# Mutating an antibody Fv against a Chlamydiota single-stranded DNA-binding protein

This site on the single-stranded DNA-binding protein from Chlamydiota mixes hydrophobic side chains, charged groups and exposed backbone across several strands and loops. A binder has to cover the greasy parts while compensating the polar groups for the water it displaces. Structures here are computed rather than measured, as is each judgment of whether a mutation raises, lowers or preserves binding.

Target sequence: MVALNKVMIAGRLTRKPELRKTPNGASVTDLLIALNREFTTSAGEKQQEVCFVDVVVWGRLAENCTNHLDISSPVLVEGRLQLDVWEGKEGDKRCKLRVAAERVQFLEKLDRKNSQEENDALAESYVLN

Starting Fv: VH: EVQLVQSGAEVKKPGESLKISCKGSGYTDTVLGIAWVRQMPGKGLEWMGMILPELDIIIYSPSFQGQVTISADKSITTAYLQWSSLKASDTAMYYCARAEPDLELGFGYWGQGTLVTVSS VL: DIVMTQTPLSSPVTLGQPASISCRSSQSLLDYNGDYALSWLQQRPGQPPRLLIYKGDERFSGVPDRFSGSGAGTDFTLKISRVEAEDVGVYYCMQSLGQRATFGGGTKVEIK

Modelled complex:
Amino acid sequence: MVALNKVMIAGRLTRKPELRKTPNGASVTDLLIALNREFTTSAGEKQQEVCFVDVVVWGRLAENCTNHLDISSPVLVEGRLQLDVWEGKEGDKRCKLRVAAERVQFLEKLDRKNSQEENDALAESYVLN
Amino acid sequence: EVQLVQSGAEVKKPGESLKISCKGSGYTDTVLGIAWVRQMPGKGLEWMGMILPELDIIIYSPSFQGQVTISADKSITTAYLQWSSLKASDTAMYYCARAEPDLELGFGYWGQGTLVTVSS
Amino acid sequence: DIVMTQTPLSSPVTLGQPASISCRSSQSLLDYNGDYALSWLQQRPGQPPRLLIYKGDERFSGVPDRFSGSGAGTDFTLKISRVEAEDVGVYYCMQSLGQRATFGGGTKVEIK
Repeated sequence: MVALNKVMIAGRLTRKPELRKTPNGASVTDLLIALNREFTTSAGEKQQEVCFVDVVVWGRLAENCTNHLDISSPVLVEGRLQLDVWEGKEGDKRCKLRVAAERVQFLEKLDRKNSQEENDALAESYVLN
Repeated sequence: EVQLVQSGAEVKKPGESLKISCKGSGYTDTVLGIAWVRQMPGKGLEWMGMILPELDIIIYSPSFQGQVTISADKSITTAYLQWSSLKASDTAMYYCARAEPDLELGFGYWGQGTLVTVSS
Repeated sequence: DIVMTQTPLSSPVTLGQPASISCRSSQSLLDYNGDYALSWLQQRPGQPPRLLIYKGDERFSGVPDRFSGSGAGTDFTLKISRVEAEDVGVYYCMQSLGQRATFGGGTKVEIK
């Protein structure tokens, strides 16, 4: 492939996502996902860092996310990087790198009491494009 | 109305252990982030570290790594700062502050402070 | 670690006159979200610190509009358009880039 733009991240939501509608009626939501990482410094000390990643989700996928996800929900997101660039108040160049979601996998199991035993094998649910 | 209420002032001797607390209250739509800040007598502010208990994240300042333990009990929305063996140099005011992801982890709300005095 | 340098260390000001406090960081505070990870705090005598400005120029809820923040990159300024008696205290800048904060050394504002 001459060009590849693919991101795969897993983390937890920092807030409950809220569904929005564009003027044309398209559904959209944002997922702010915290990713933590443990690493060792050159001095041999273990440390943690956290990265907050903004994920934009469109359409039915956005509706499914807002119906199923809450604060601290674990998710796996597959998507692509999307760069927005604008000029700040001081004339400075600003940019925002976000993930445009193509797939969101809910990593929590669904509530088992909502179905018969035959449906227990389908406890995992997907959010697909 | 986010509020942070800290435990009361402490007078201790060198070598004693201590655990002080910061209890958060008030509704918010985001995960709880609690930072600890030291202010030695007559000095400026020093960031000690931060905990986001709902996400299992604890981050220490390099200056305080191994010197203190930051922990939380998310069932009662309380963060803790703990010493296993206090030194006279630990005499200071200790603040907790709520770190807000929406504010780029700016500290929107502060506790009243806990004065810790360590002397013989 | 990102070093935060504040000037001046002390700012005696006549009531009703403006005050201006500078903060310089050792590297750009622009994060990947396009926001500056820079806050301004006020500590009145005997009180805990209080957030005034976040993201370099956003006023926090309940903060009077005589407080304003500006700047970009590594250079940031807090302005008080007309200093009032209640504005006496120490002002700190704080960076939170990379989720690990550091404070400037503080600027004492006092009425002369």

HC and LC mark the binder's heavy and light chains, and residues without a chain label are the target's. Numbering is sequential along each chain.

In the starting model, the HC loops meet Arg12, Thr14, Arg15, Val50 and Phe52, while the first LC loop runs along the strand from Asp92 to Leu97. Each step mutates the reference, the best design so far.

## Step 1: HC Val31Ile and LC Gln99Asn

If the binder takes HC Val31Ile and LC Gln99Asn, its complex is predicted to form more readily. HC Ile31 keeps valine's backbone hydrogen bond and packing with Thr14, and its extra carbon reaches Ile71. The shorter LC Asn99 stays against Val50 and bonds to its backbone, although both it and LC Tyr32 leave Phe52. Either the added packing or the new bond could explain the gain. Both mutations enter the reference.

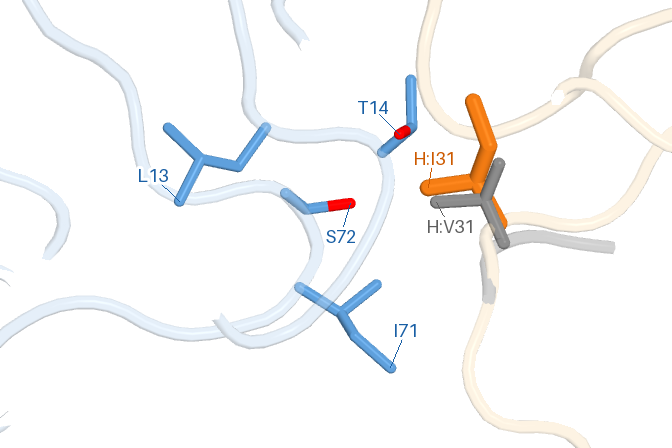
HC Val31Ile, with the old side chain gray, the new one orange, and target Leu13, Thr14, Ile71 and Ser72 blue. Throughout, dashed lines are the polar contacts of just the one model drawn; some don't hold up in repeat predictions, and the text doesn't count them.

## Step 2: HC Asp29Gly and LC Asp57Ser

With HC Asp29Gly and LC Asp57Ser, computed affinity roughly matches the reference. HC position 29 only grazes the target as either residue. LC Ser57 gives up the salt bridge to Lys89, perhaps cheaply because water competes for such charges. Neither mutation is kept.

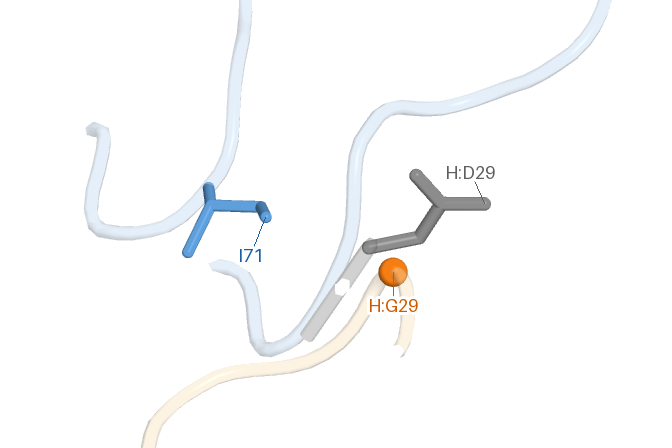
HC Asp29Gly beside target Ile71.

## Step 3: HC Leu55Ile and HC Ile58Tyr

The binder with HC Leu55Ile and HC Ile58Tyr is expected to bind about as avidly as the reference. HC Ile55 stays on Arg12 and trades Ala34 packing for a backbone hydrogen bond to Asn36. HC position 58 holds Gln48 through its backbone, which tyrosine does too. The reference stands.

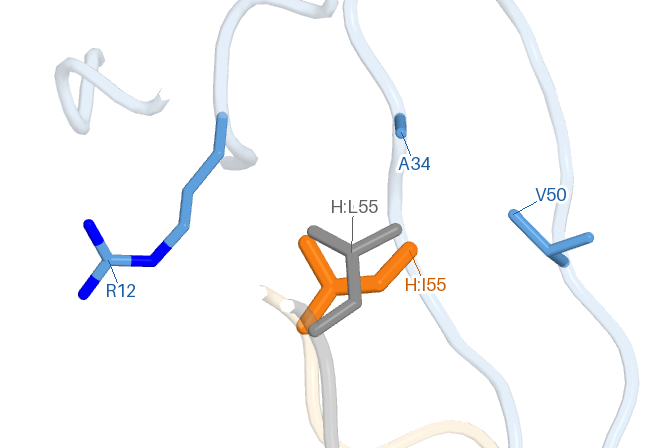
HC Leu55Ile with target Arg12, Ala34 and Val50.

## Step 4: LC Tyr32Val

After LC Tyr32Val, the complex is predicted to form about as readily. Valine preserves the backbone pairing with Leu97, suggesting that the ring adds little in this setting. The reference keeps tyrosine.

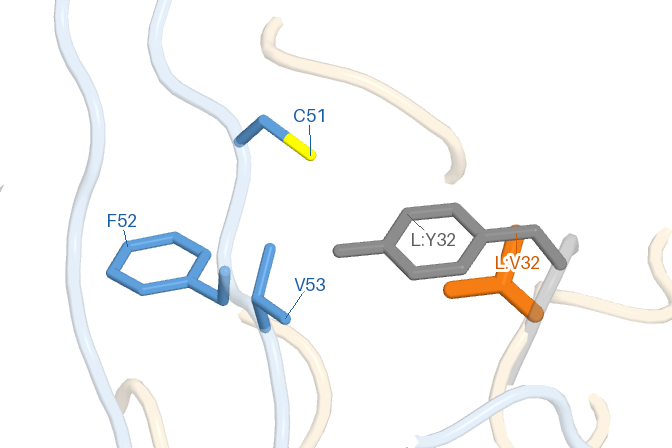
LC Tyr32Val near target Cys51, Phe52 and Val53.

## Step 5: HC Leu103Lys

For HC Leu103Lys, modelled affinity rises above the reference. Neither side chain makes a lasting target contact, though LC Tyr36 now rests against Asp92. Lysine may suit a solvent-facing position better, but the contacts do not establish a cause. The mutation is carried forward.

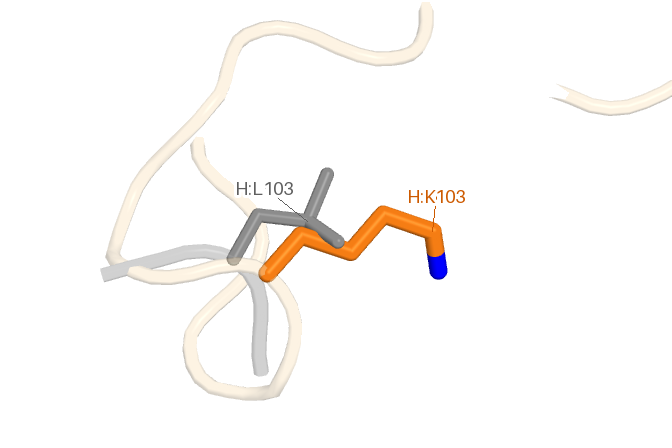
HC Leu103Lys, with no target residue close enough to draw.

## Step 6: HC Asp56Leu

The HC Asp56Leu variant is expected to bind about as tightly as the reference. Both residues bond to Gln48 through their backbone, which may be why removing the charge matters little. Aspartate stays.

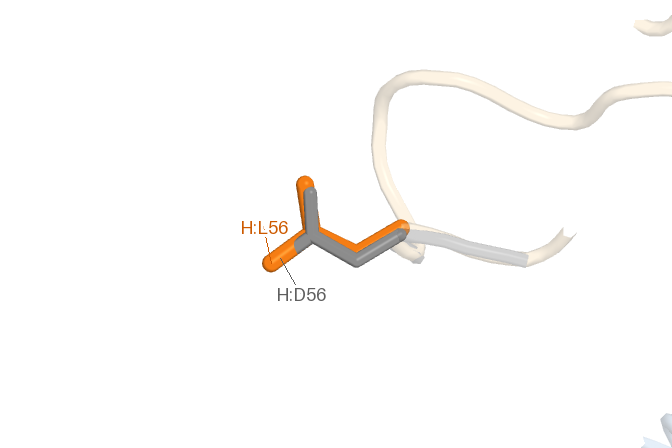
HC Asp56Leu, with no target residue in drawing range.

## Step 7: HC Ile31Tyr and HC Leu55Tyr

If the binder takes HC Ile31Tyr and HC Leu55Tyr, the complex is predicted to form far less readily. HC Ile31 pairs with the Thr14 backbone and fits against Thr14, Ile71 and Ser72, whereas tyrosine merely brushes Ile71. HC Tyr55 adds Thr14 packing and a bond to the Leu13 backbone, but drops the bond to Asn36. The rings may be too bulky to share the space around Thr14, though their effects are not separated. Both are set aside.

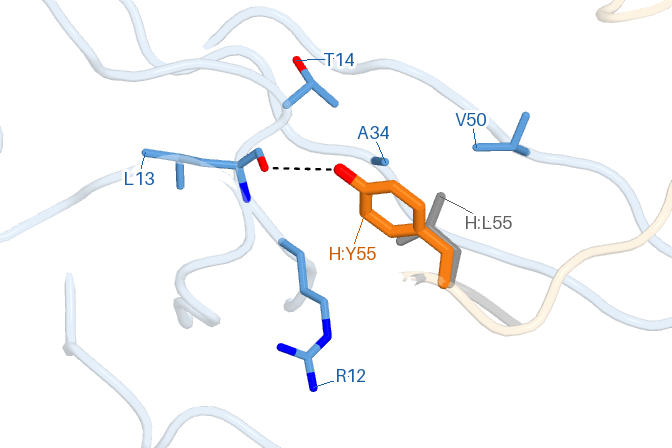
HC Leu55Tyr among target Arg12, Leu13, Thr14, Ala34 and Val50.

## Step 8: HC Leu105Thr and LC Gly34Glu

With HC Leu105Thr and LC Gly34Glu, computed affinity falls below the reference. The shorter, more polar threonine loses leucine's contact with Phe52. LC Glu34 retains the backbone bond to Arg94 and adds packing on Cys95, but nearby LC Tyr36 lets go of Asp92. New contacts elsewhere, including LC Tyr32 on Phe52, apparently do not compensate. The reference is unchanged.

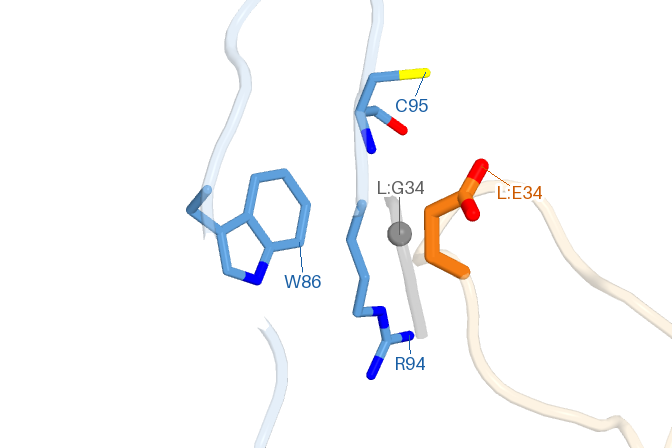
LC Gly34Glu with target Trp86, Arg94 and Cys95.

## Step 9: HC Thr30Ile and LC Tyr32Gln

The binder with HC Thr30Ile and LC Tyr32Gln is expected to bind far less avidly than the reference. HC Thr30 lightly touches Thr14, Arg15 and Ile71, while isoleucine grazes only Ile71. LC Gln32 bonds to the Phe52 backbone, where the current reference's tyrosine only skims Cys95 to Leu97.

Backbone hydrogen bonds disappear between HC Ile31 and Thr14, HC Leu55 and Asn36, and HC Asp56 and Gln48. This suggests that the heavy chain shifts, although neither mutation can be blamed alone. Neither is kept.

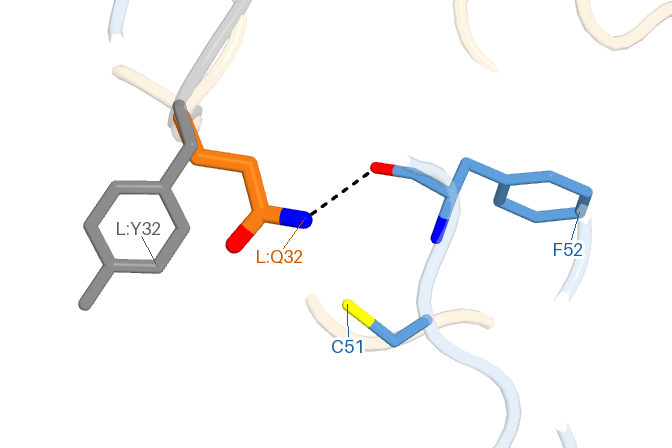
LC Tyr32Gln beside target Cys51 and Phe52.

## Step 10: HC Thr30Asp and HC Ile58Lys

After HC Thr30Asp and HC Ile58Lys, the complex is predicted to form less readily. HC Asp30 loses threonine's light touch on Thr14 and makes no salt bridge with nearby Arg15. HC Lys58 preserves the backbone bond to Gln48. HC Leu55 loses its hold on Ala34 and Asn36, so the cost may be indirect. The reference stands.

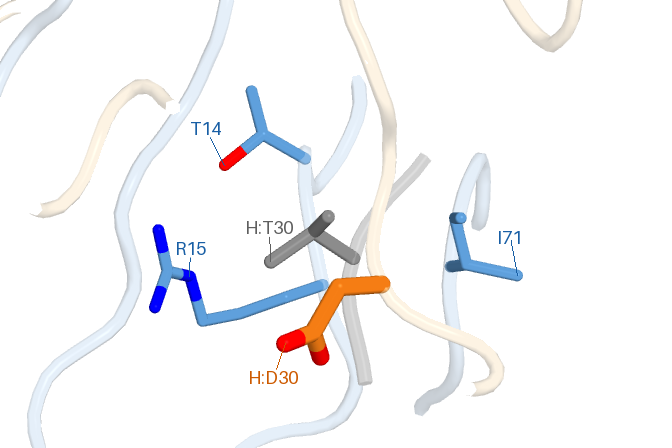
HC Thr30Asp near target Thr14, Arg15 and Ile71.

## Step 11: HC Thr30Tyr

For HC Thr30Tyr, modelled affinity drops far below the reference. The ring settles on Ile71, which threonine only brushes, while HC Ile31 loses that same partner and HC Leu55 loses its bond to Asn36. This single mutation suggests that bulk at HC position 30 displaces a better-placed neighbour. Threonine stays.

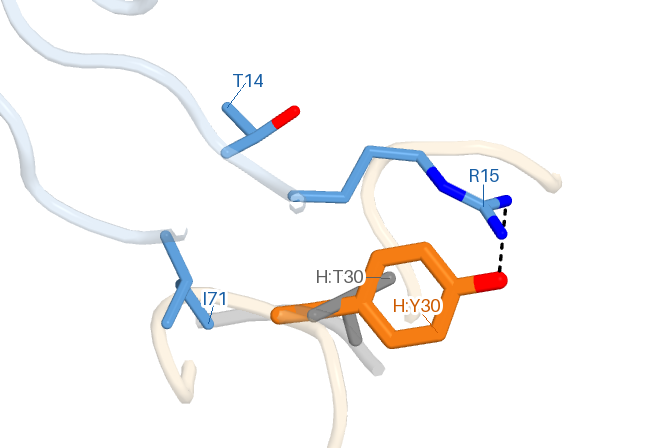
HC Thr30Tyr with target Thr14, Arg15 and Ile71.

## Step 12: HC Leu105Trp and LC Asn99Tyr

The binder with HC Leu105Trp and LC Asn99Tyr is expected to bind less avidly than the reference. Tryptophan lies against Phe52, as leucine does. LC Tyr99 covers Val50 and Phe52 but forfeits asparagine's bond to the Val50 backbone, and HC Pro101 leaves Phe52. Crowding or the missing bond may outweigh gains elsewhere, such as LC Asn33 bonding to Lys96. The pair is dropped.

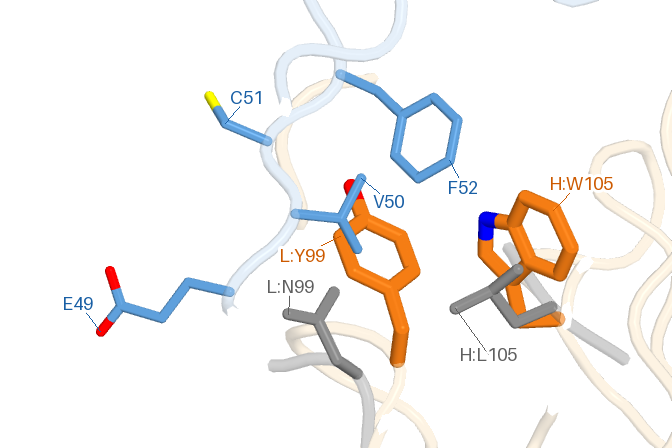
LC Asn99Tyr and HC Leu105Trp around target Glu49, Val50, Cys51 and Phe52.

## Step 13: HC Leu32Tyr and HC Gly106Ala

If the binder takes HC Leu32Tyr and HC Gly106Ala, the complex is predicted to form more readily. Neither position holds the target before or after. Hydrogen bonds appear elsewhere, from HC Thr30 to the Thr14 backbone, HC Glu54 to Ser72, and the LC Gly71 backbone to Glu90. Alanine restricts backbone motion and tyrosine can brace neighbouring residues, so better loop positioning is plausible. Both join the reference.

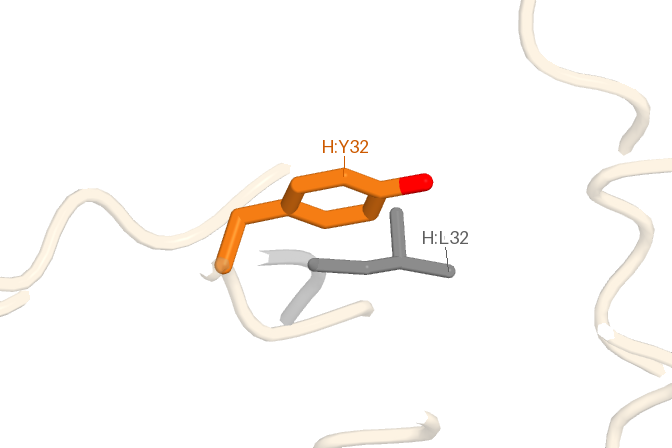
HC Leu32Tyr, with no target residue near enough to show.

## Step 14: HC Asp29Glu and LC Tyr36Gln

With HC Asp29Glu and LC Tyr36Gln, computed affinity decreases. In the current reference HC Asp29 forms a salt bridge with Arg15, which the longer glutamate misses. LC Gln36 loses tyrosine's hydrogen bond to Asp92 and its packing on Asp92 and Arg94. LC Gly34 also loses its backbone bonds to Arg94 and Cys95. The ring may help seat this loop, but either mutation could contribute to the loss. Neither is kept.

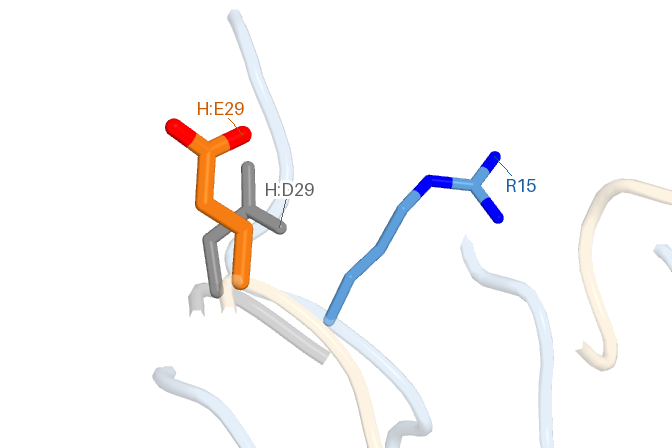
HC Asp29Glu beside target Arg15.

## Step 15: HC Phe107Leu and LC Asp31Asn

The binder with HC Phe107Leu and LC Asp31Asn is expected to bind about as avidly as the reference. HC position 107 has no persistent target contact either way, and LC position 31 only skims Cys95 as acid or amide. The reference is retained.

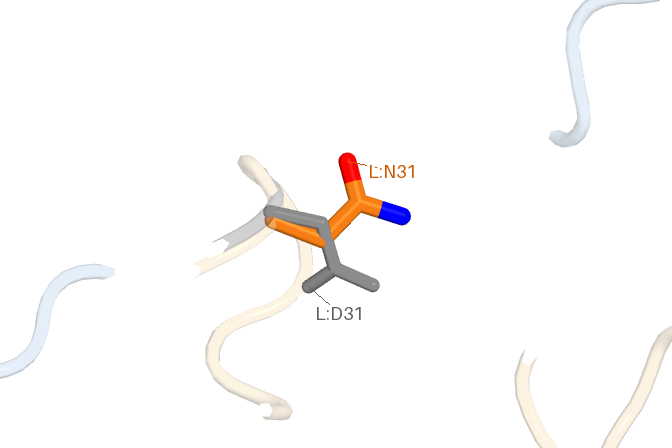
LC Asp31Asn, with no target residue close enough to draw.

## Step 16: HC Gly108Gln

After HC Gly108Gln, the complex is predicted to form about as readily. Neither residue engages the target, and added packing of HC Pro101 on Thr14 brings no clear benefit. Glycine stays.

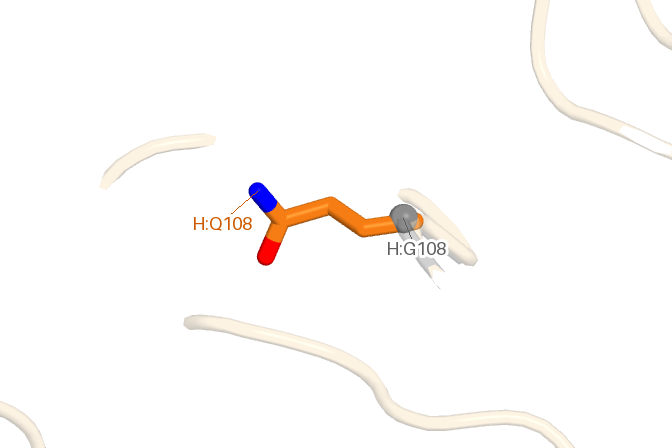
HC Gly108Gln, with no target residue in drawing range.

## Step 17: HC Ile57Phe and HC Lys103Tyr

For HC Ile57Phe with HC Lys103Tyr, modelled affinity is about level with the reference. Phenylalanine keeps isoleucine's contacts with Asn36, Gln48 and Val50 and adds Glu49, while HC position 103 stays off the target. Losing the HC Asp29 bridge to Arg15 and the HC Ile58 bond to Gln48 may offset the extra packing. Neither mutation is adopted.

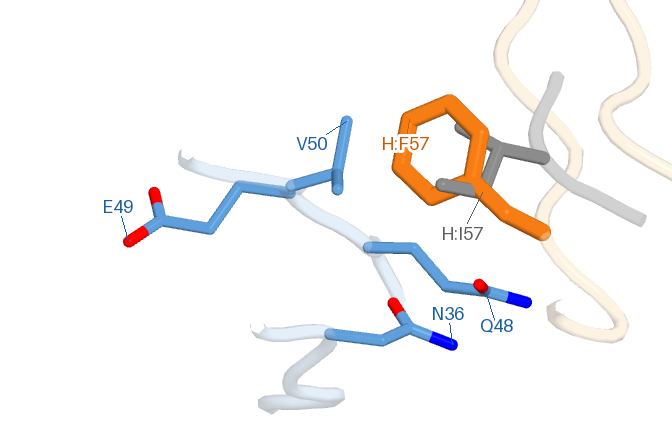
HC Ile57Phe with target Asn36, Gln48, Glu49 and Val50.

## The resulting Fv

The best design is the reference from step 13, carrying HC Val31Ile, HC Leu32Tyr, HC Leu103Lys, HC Gly106Ala and LC Gln99Asn. It is predicted to bind far better than the start, and its interface is modelled with confidence.

Final Fv: VH: EVQLVQSGAEVKKPGESLKISCKGSGYTDTIYGIAWVRQMPGKGLEWMGMILPELDIIIYSPSFQGQVTISADKSITTAYLQWSSLKASDTAMYYCARAEPDKELAFGYWGQGTLVTVSS VL: DIVMTQTPLSSPVTLGQPASISCRSSQSLLDYNGDYALSWLQQRPGQPPRLLIYKGDERFSGVPDRFSGSGAGTDFTLKISRVEAEDVGVYYCMQSLGNRATFGGGTKVEIK

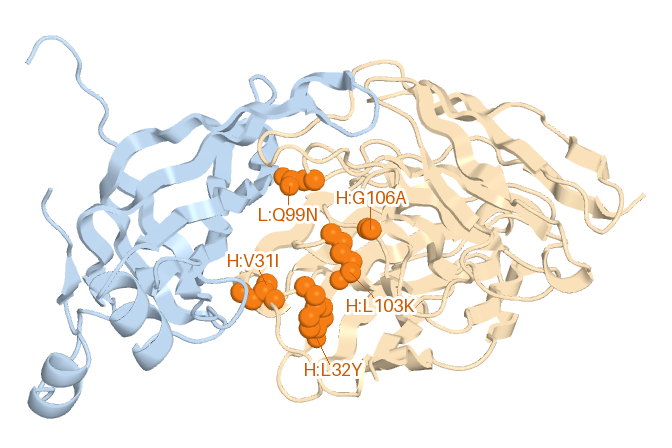
The whole final complex, with the target pale blue, the binder pale orange and side chains that differ from the start as orange spheres.

## What this target wants from a binder

Around Thr14 and Ile71, the predictions favor a small hydroxyl-bearing residue beside a branched aliphatic one, HC Thr30 and HC Ile31, both bonded to the target backbone. HC Asp29 and HC Asp102 meet the charge of Arg15, and HC Leu55 covers Arg12 and Ala34.

At Val50 and Phe52, they favor hydrophobic cover from HC Ile57, HC Pro101 and HC Leu105, with the short amide of LC Asn99 reaching the backbone. Along Asp92 to Leu97, they favor backbone pairing through LC positions 32 and 34, supported by the ring and hydroxyl of LC Tyr36. Away from direct contact, they favor HC Lys103 over leucine, and HC Tyr32 together with HC Ala106.

Some backbone contacts tolerate a different side chain, as at HC position 56 and LC position 32. The clearest thing to avoid is tyrosine at HC position 30. Paired mutations also caution against isoleucine or aspartate there, tyrosines at both HC positions 31 and 55, extra aromatic bulk around Phe52, and changes that pull LC Tyr36 off Asp92.